The starting design was an antibody Fv that sat across a loop and the neighbouring strands of bL21, a protein of the bacterial large ribosomal subunit.

Target: MYAVLVTGGKQYRVAQGEKLRIEKLEVEVGSEIKFDNILLLGDSDGIKIGDALSGAAVTATVLSQGRADKVRIIKFRRRKHHMKRQGHRQYYTEIEITGIAGGSK

Starting design: VH: QVQLVQSGAEVKKPGSSVKVSCKASGGTDTGGARSWVRQAPGQGLEYLGWINPNANREKYNEKFKGRVTITADKSTSTAYMELSSLRSEDTAVYYCARKPIITVNGESPEYWGQGTMVTVSS VL: DVVMTQSPLSLPVTLGQPASISCRSSQSLLLFDGFQKFYWFQQRPGQSPRRLIYKASELDSGVPDRFSGSGSGTDFTLKISRVEAEDVGVYYCMQSLDGLRTFGQGTKLEIK

Computed backbone of the complex, before any changes:
């Protein structure tokens, strides 16, 4: 079974036991999160959407709060033909999916 | 409301071990994360660590690493803290607490057990 | 290790008067704008600790609005606008920068 959840304005396809980095959430490491903004559930029987998602939720545990490695950005300027390299870091929350609850039949 | 009930007071000799239980009941997620904190008589609060049984993960205060073991049994909604090689300075009230759950509506309260007095004396 | 230092350690207060408790951390508790890994706890006589404030300024459920928290980075304050008899106890600040908590020494609030 998998789900597509929305958090931080982004969609994530998740399965139980999966670890992933999401848009930062202001939560203590070791805490639990319940996501109830679920766009779909999928299993061997098919996909649930809309009204079939009533009561659907994904639970997760916060593993760490962190900052991603710098991403190098190369800028090119028309008048000068010079390359400018910049580091940019994104904050993330690392989670582990601990449960996916189905919706209604 | 979540309620946390801890095992009863214990008197221990130096060098032995103690295992304190913390059973959760009420509310919707009784198998959730537990923290352990101790308070020596007349002293402040000292953190031991936490366990998250849903993820099967734990983290310990380095001061106690090697002496403290935190476990949980999801089927009984019970967490355990075991402290080995006891000394007189380990005499304290030991508390368990239930970490908040974060939802779209915010954080739940943090719930605390009643505390368990552990006395270490020769 | 993050050290939390409270001031004062003893706070006698007249009923109905304001009270203020300060806490300083040895390092910044701000990882992002607005996310302070800083908390206030209350322990009434003979009771377990109770969380009052999380994220430096957010009141926990059921905490009276006469309590407020403020501060940023390394310096934080708990205020009680009008002290009531039920406010007697020891107040602890706490940090959870990496999920391992450390507490301040405690401030004992007493009624004069």

Numbering is sequential along each chain. Three target glutamates lined the site. Glu26 paired with light-chain Lys55, Glu28 with heavy-chain Lys99 and light-chain Arg101, and Glu32 with heavy-chain Arg98, while CDR-H3 made backbone hydrogen bonds to the strand carrying Glu32. All structures and binding outcomes here were computed, not measured.

## Light-chain Ser96

The first mutant put asparagine in place of light-chain Ser96, which lay against target Glu28 and hydrogen-bonded to it. The predicted outcome for binding was essentially no change. Asparagine kept the hydrogen bond, which probably made it an adequate substitute, but serine stayed.

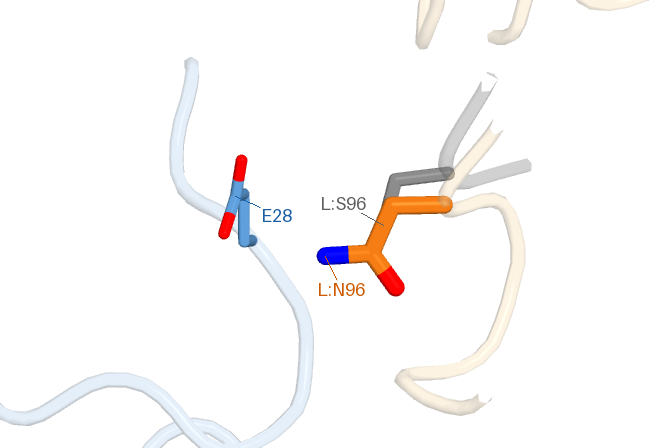
Asparagine (orange) in place of light-chain Ser96 (gray), with target Glu28 (blue). Here and below, any dashes link polar atoms that lie close in one sampled model; the text follows the consensus of the predictions, so the two can differ.

## Heavy-chain Lys99

Leucine went in place of heavy-chain Lys99, which formed a salt bridge with target Glu28 and rested on Gly30. In predicted binding, the advantage went to the working design. The mutant could not be placed reliably, plausibly because leucine offered the carboxylate no charge.

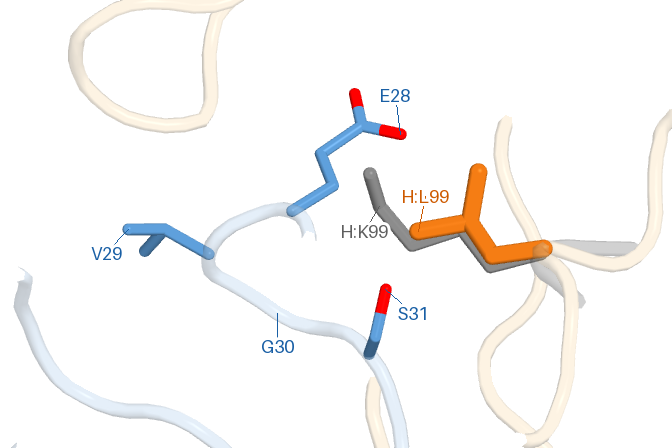
Leucine in place of heavy-chain Lys99, with target Glu28 through Ser31.

## Light-chain Asp98

Next came tryptophan in place of light-chain Asp98, a CDR-L3 residue that only grazed target Val29. The predicted effect was strongly unfavorable for binding. No dependable pose emerged, and so faint an original contact did not explain the loss.

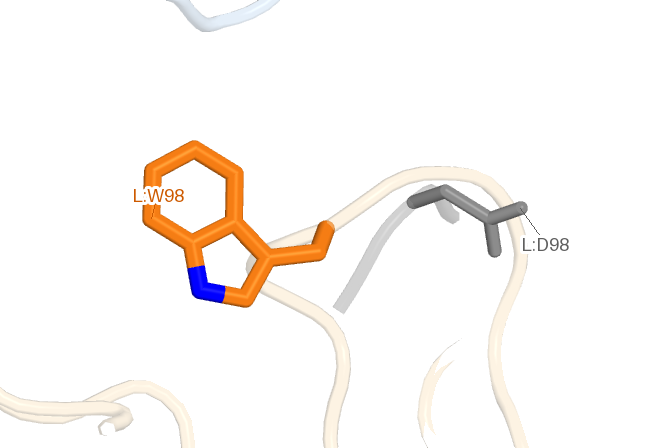
Tryptophan in place of light-chain Asp98.

## Heavy-chain Asn54

This mutant had arginine in place of heavy-chain Asn54, which hydrogen-bonded to target Glu32 and leaned on Thr98 from CDR-H2. The edit left predicted binding about unchanged. Arginine kept the Thr98 contact and formed a salt bridge with Glu32, but heavy-chain Arg98 lost its own, suggesting an even trade.

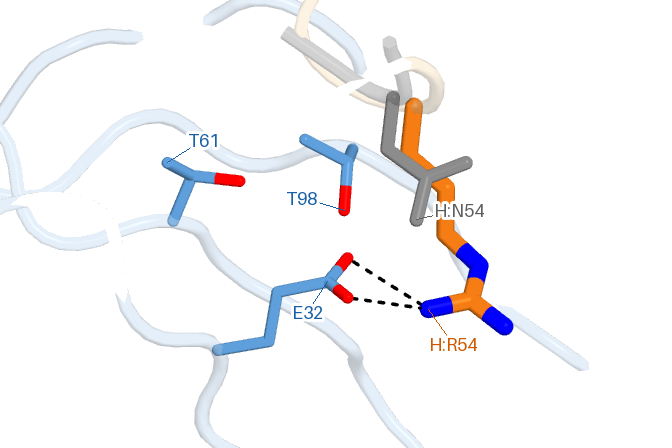
Arginine in place of heavy-chain Asn54, with target Glu32, Thr61 and Thr98.

## Light-chain Gly99

Alanine was put in place of light-chain Gly99, which brushed target Glu28 and Val29. The computed outcome was a decline in binding, and the pose was uncertain. There may have been no room for a methyl group, or CDR-L3 may have needed glycine's backbone freedom.

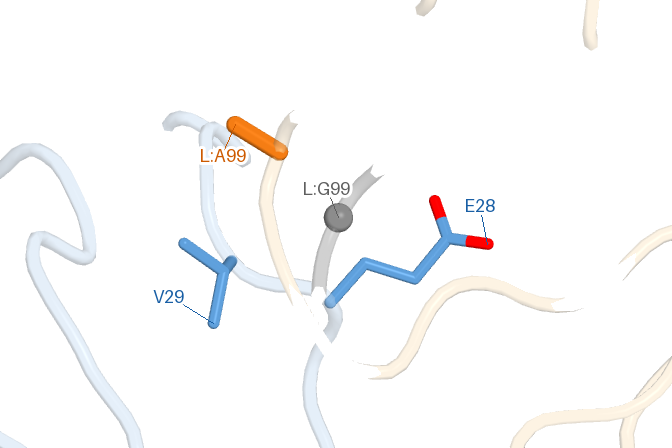
Alanine in place of light-chain Gly99, with target Glu28 and Val29.

## Heavy-chain Ile102

Valine went in place of heavy-chain Ile102, which touched target Val27 and paired its backbone with those of Glu32 and Lys34. The predicted advantage lay with the mutant, which became the working design. Valine made the same contacts, so these did not explain the gain, though its smaller, still beta-branched side chain generally suits strand pairing.

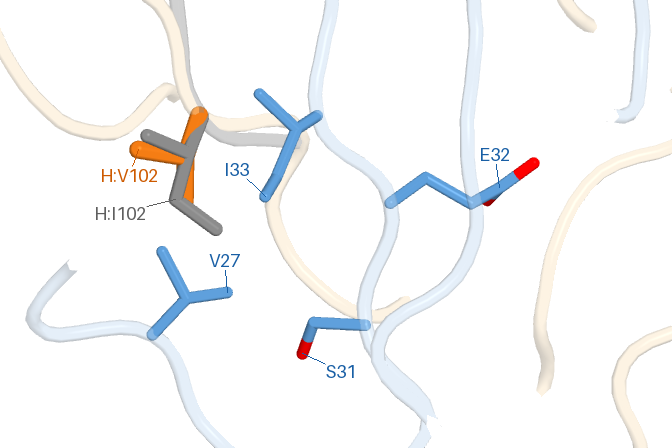
Valine in place of heavy-chain Ile102, with target Val27, Ser31, Glu32 and Ile33.

## Light-chain Asp98 again

Tyrosine was tried in place of light-chain Asp98, at the fringe of target Val29. The modelled effect on binding was strongly unfavorable, with no trustworthy pose. Two aromatics had now fared alike, suggesting that the loop either could not accommodate a ring or depended on the aspartate.

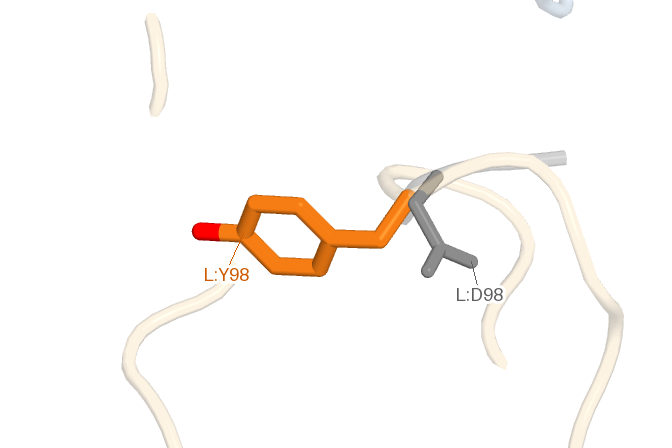
Tyrosine in place of light-chain Asp98.

## Heavy-chain Asn54 again

Histidine went in place of heavy-chain Asn54, the neighbour of target Glu32 and Thr98. This left expected binding much as it was. Histidine lay against Thr98 without the hydrogen bond to Glu32, so that bond appeared dispensable.

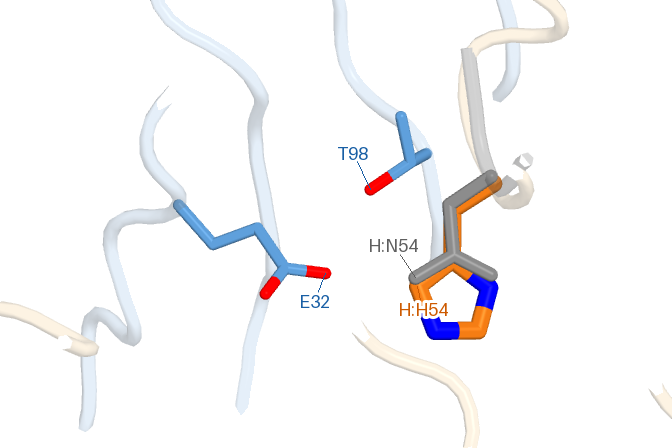
Histidine in place of heavy-chain Asn54, with target Glu32 and Thr98.

## Light-chain Glu58

The edit was asparagine in place of light-chain Glu58, a CDR-L2 residue with no persistent target contact. The prediction was for no real change in binding. Asparagine also stayed clear of the target, so the charge here probably mattered little.

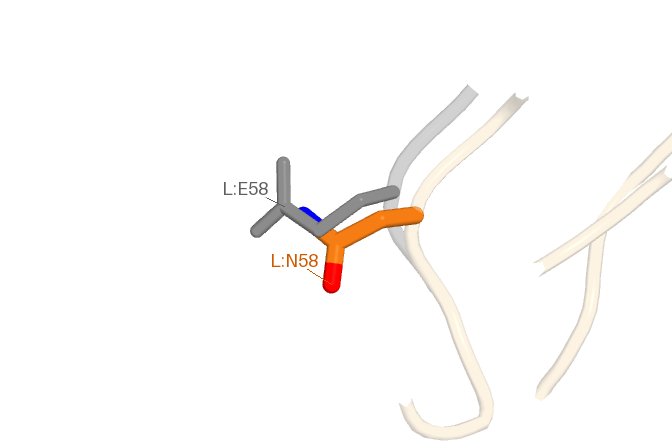
Asparagine in place of light-chain Glu58.

## Light-chain Phe35

Arginine went in place of light-chain Phe35, which lay over target Glu26 and Val27. The predicted binding comparison went heavily to the working design, and the mutant found no convincing pose. Despite the nearby acids, a flexible cation apparently could not replace the ring's flat, nonpolar surface.

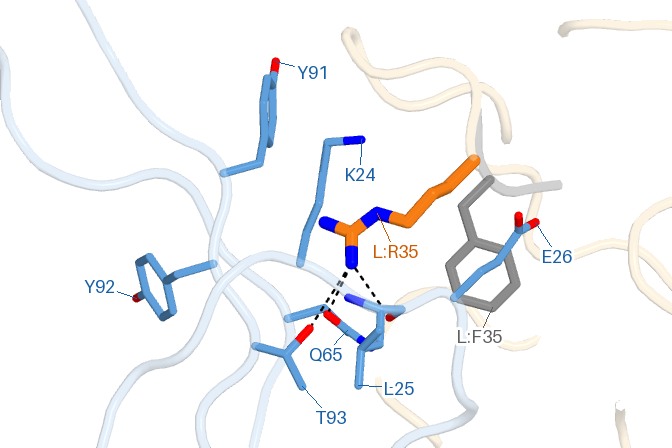
Arginine in place of light-chain Phe35, with target residues including Lys24, Glu26 and Tyr91.

## Heavy-chain Arg57

This mutant carried valine in place of heavy-chain Arg57, which touched target Leu63 and formed a salt bridge with Glu96, close to the positive Lys19. The predicted effect was favorable for binding, and the edit was carried forward. Valine only skimmed Leu63. Elsewhere, light-chain Phe32 reached target Glu26 and heavy-chain Lys99 bonded to the backbone of target Val29, while heavy-chain Ala33 lost its bond to target Glu32. Relief of the repulsion from Lys19 may have outweighed the lost salt bridge.

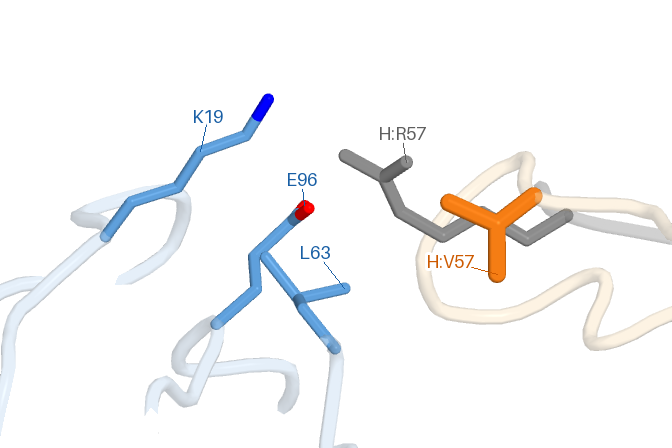
Valine in place of heavy-chain Arg57, with target Lys19, Leu63 and Glu96.

## Heavy-chain Pro100

Tyrosine went in place of heavy-chain Pro100, which lightly touched target Ser31 and Glu32. The edit greatly weakened predicted binding. Tyrosine made no lasting contact, and the adjacent heavy-chain Lys99 exchanged its contacts along target Val29 through Ser31 for a hydrogen bond to Ser31. Proline's rigidity had probably helped shape CDR-H3.

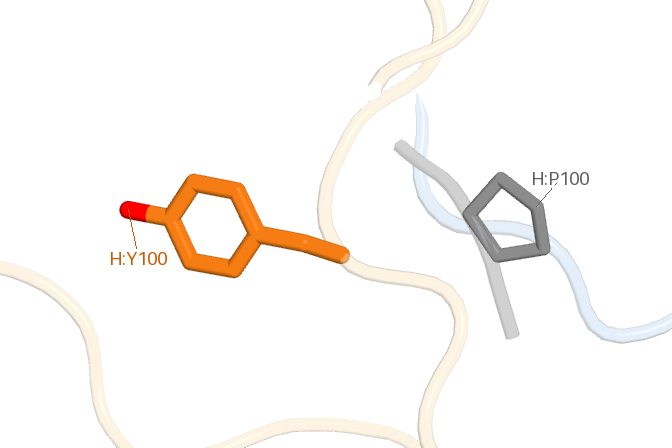
Tyrosine in place of heavy-chain Pro100, with the old binder laid onto the new pose.

## Heavy-chain Ile101

Leucine was put in place of heavy-chain Ile101, then in glancing contact with target Glu32 and Lys34. The computed outcome was no appreciable change in binding. Leucine settled against Glu32 while heavy-chain Lys99 came off target Ser31, and the two isomers seemed interchangeable at this stage.

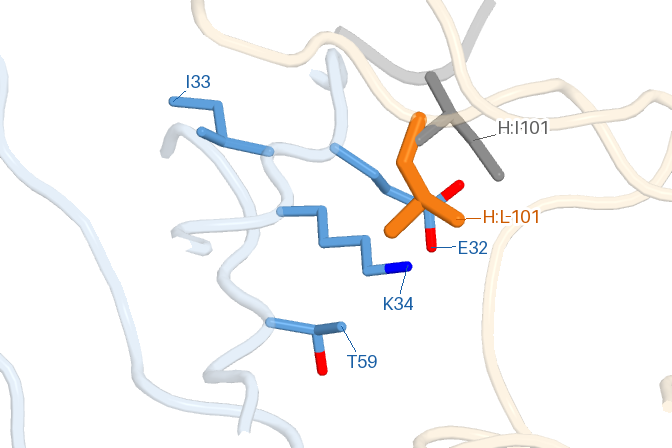
Leucine in place of heavy-chain Ile101, with target Glu32, Ile33, Lys34 and Thr59.

## Light-chain Lys55

Asparagine went in place of light-chain Lys55, which lay along target Glu26 in a salt bridge. The working design held a large advantage in predicted binding. Asparagine had no steady hold on the target, and heavy-chain contacts shifted too. A short, neutral amide presumably lacked both the reach and the charge for Glu26.

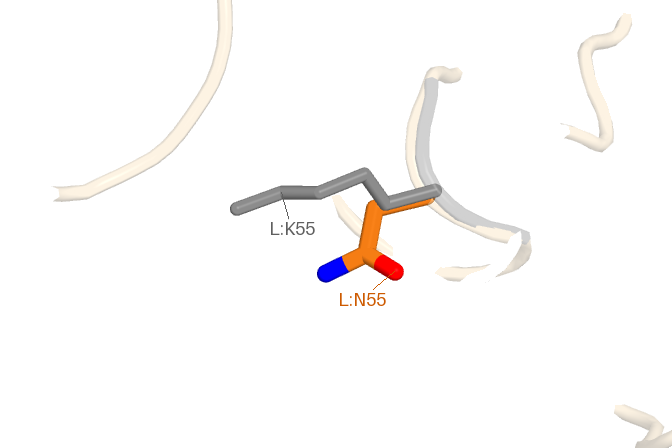
Asparagine in place of light-chain Lys55, with the old binder laid onto the new pose.

## Light-chain Lys37

Next was leucine in place of light-chain Lys37, a CDR-L1 residue that made no consistent target contact. The predicted effect was strongly favorable for binding, and the mutant became the working design. Leucine itself only brushed target Val27 and Glu28. Heavy-chain Ala33, Asn52 and Ile101, however, gained contacts with target Glu32, while some contacts with target Val29 and Gly30 were lost. Removing a charge that was costly to bury may have let the Fv seat differently.

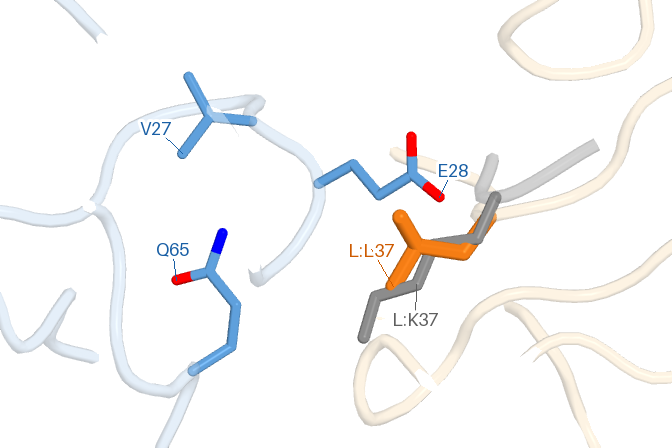
Leucine in place of light-chain Lys37, with target Val27, Glu28 and Gln65.

## Heavy-chain Ile101 again

Arginine went in place of heavy-chain Ile101, by now nestled among target Glu32, Ile33, Lys34 and Thr59. The edit weakened modelled binding. Arginine formed a salt bridge with Glu32 but gave up the other three residues, and heavy-chain Val104 left target Leu25. Given leucine's earlier tie, the site seemed to prefer compact aliphatic packing to an extra ion pair.

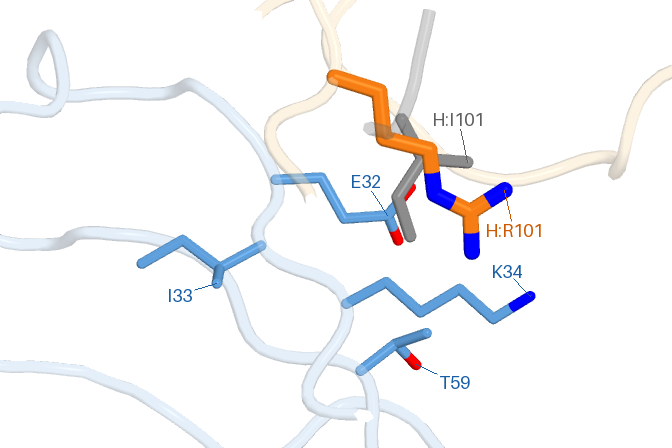
Arginine in place of heavy-chain Ile101, with target Glu32, Ile33, Lys34 and Thr59.

## Back to heavy-chain Asn54

Proline was put in place of heavy-chain Asn54, which still bonded to target Glu32 and touched Thr98. The predicted outcome was about the same binding, so asparagine stayed. Proline kept the Thr98 contact and lost the hydrogen bond, while heavy-chain Arg98 picked up a salt bridge to Glu32. The position appeared broadly tolerant.

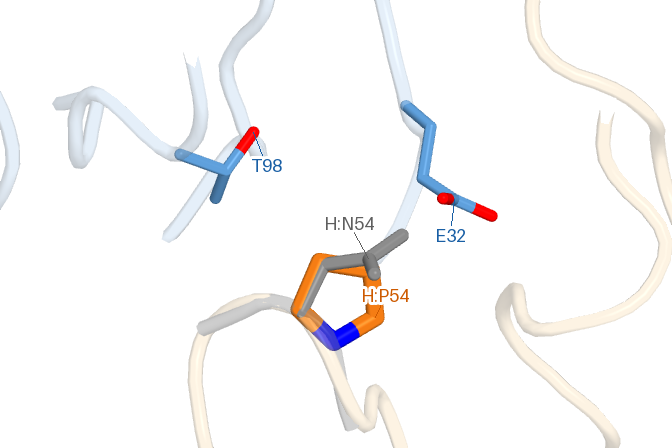
Proline in place of heavy-chain Asn54, with target Glu32 and Thr98.

## The best design and what the target wanted

The best design carried valine in place of heavy-chain Ile102, valine in place of heavy-chain Arg57 and leucine in place of light-chain Lys37. It was predicted to bind far better than the start, with a confidently modelled interface.

Final design: VH: QVQLVQSGAEVKKPGSSVKVSCKASGGTDTGGARSWVRQAPGQGLEYLGWINPNANVEKYNEKFKGRVTITADKSTSTAYMELSSLRSEDTAVYYCARKPIVTVNGESPEYWGQGTMVTVSS VL: DVVMTQSPLSLPVTLGQPASISCRSSQSLLLFDGFQLFYWFQQRPGQSPRRLIYKASELDSGVPDRFSGSGSGTDFTLKISRVEAEDVGVYYCMQSLDGLRTFGQGTKLEIK

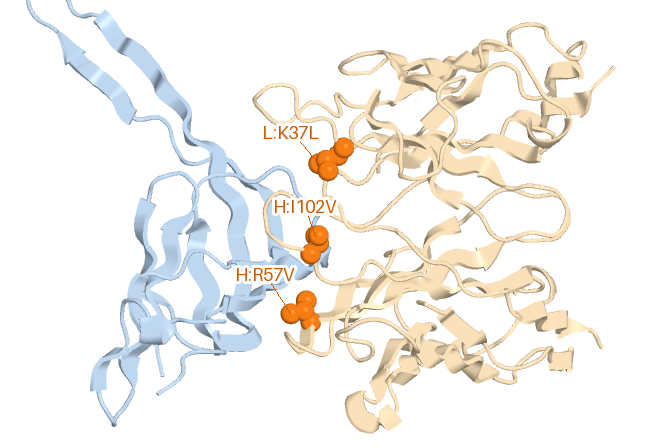
The final complex, with the target pale blue, the binder pale orange and the edited side chains as orange spheres.

The predictions favored lysines paired directly with the acidic loop: light-chain Lys55 with target Glu26, and heavy-chain Lys99 with target Glu28, where light-chain Arg101 and a hydrogen-bonding residue at light-chain 96 joined it. Alongside, they favored an aromatic ring at light-chain 35, over target Glu26 and Val27.

Along the target strand, they favored heavy-chain Pro100 followed by compact aliphatic residues. Heavy-chain Ile101 supplied side-chain packing, while heavy-chain Val102 and Val104 paired their backbones with target Lys34. Heavy-chain 54 accepted every residue tried, all of which touched target Thr98.

Positive charge was not favored everywhere. Nonpolar residues were predicted to do better at light-chain 37, where lysine had no target partner, and at heavy-chain 57, near target Lys19. The predictions also argued against arginine at light-chain 35 or heavy-chain 101, against removing either paired lysine, and against enlarging light-chain Asp98, light-chain Gly99 or heavy-chain Pro100, however little those three touched the target.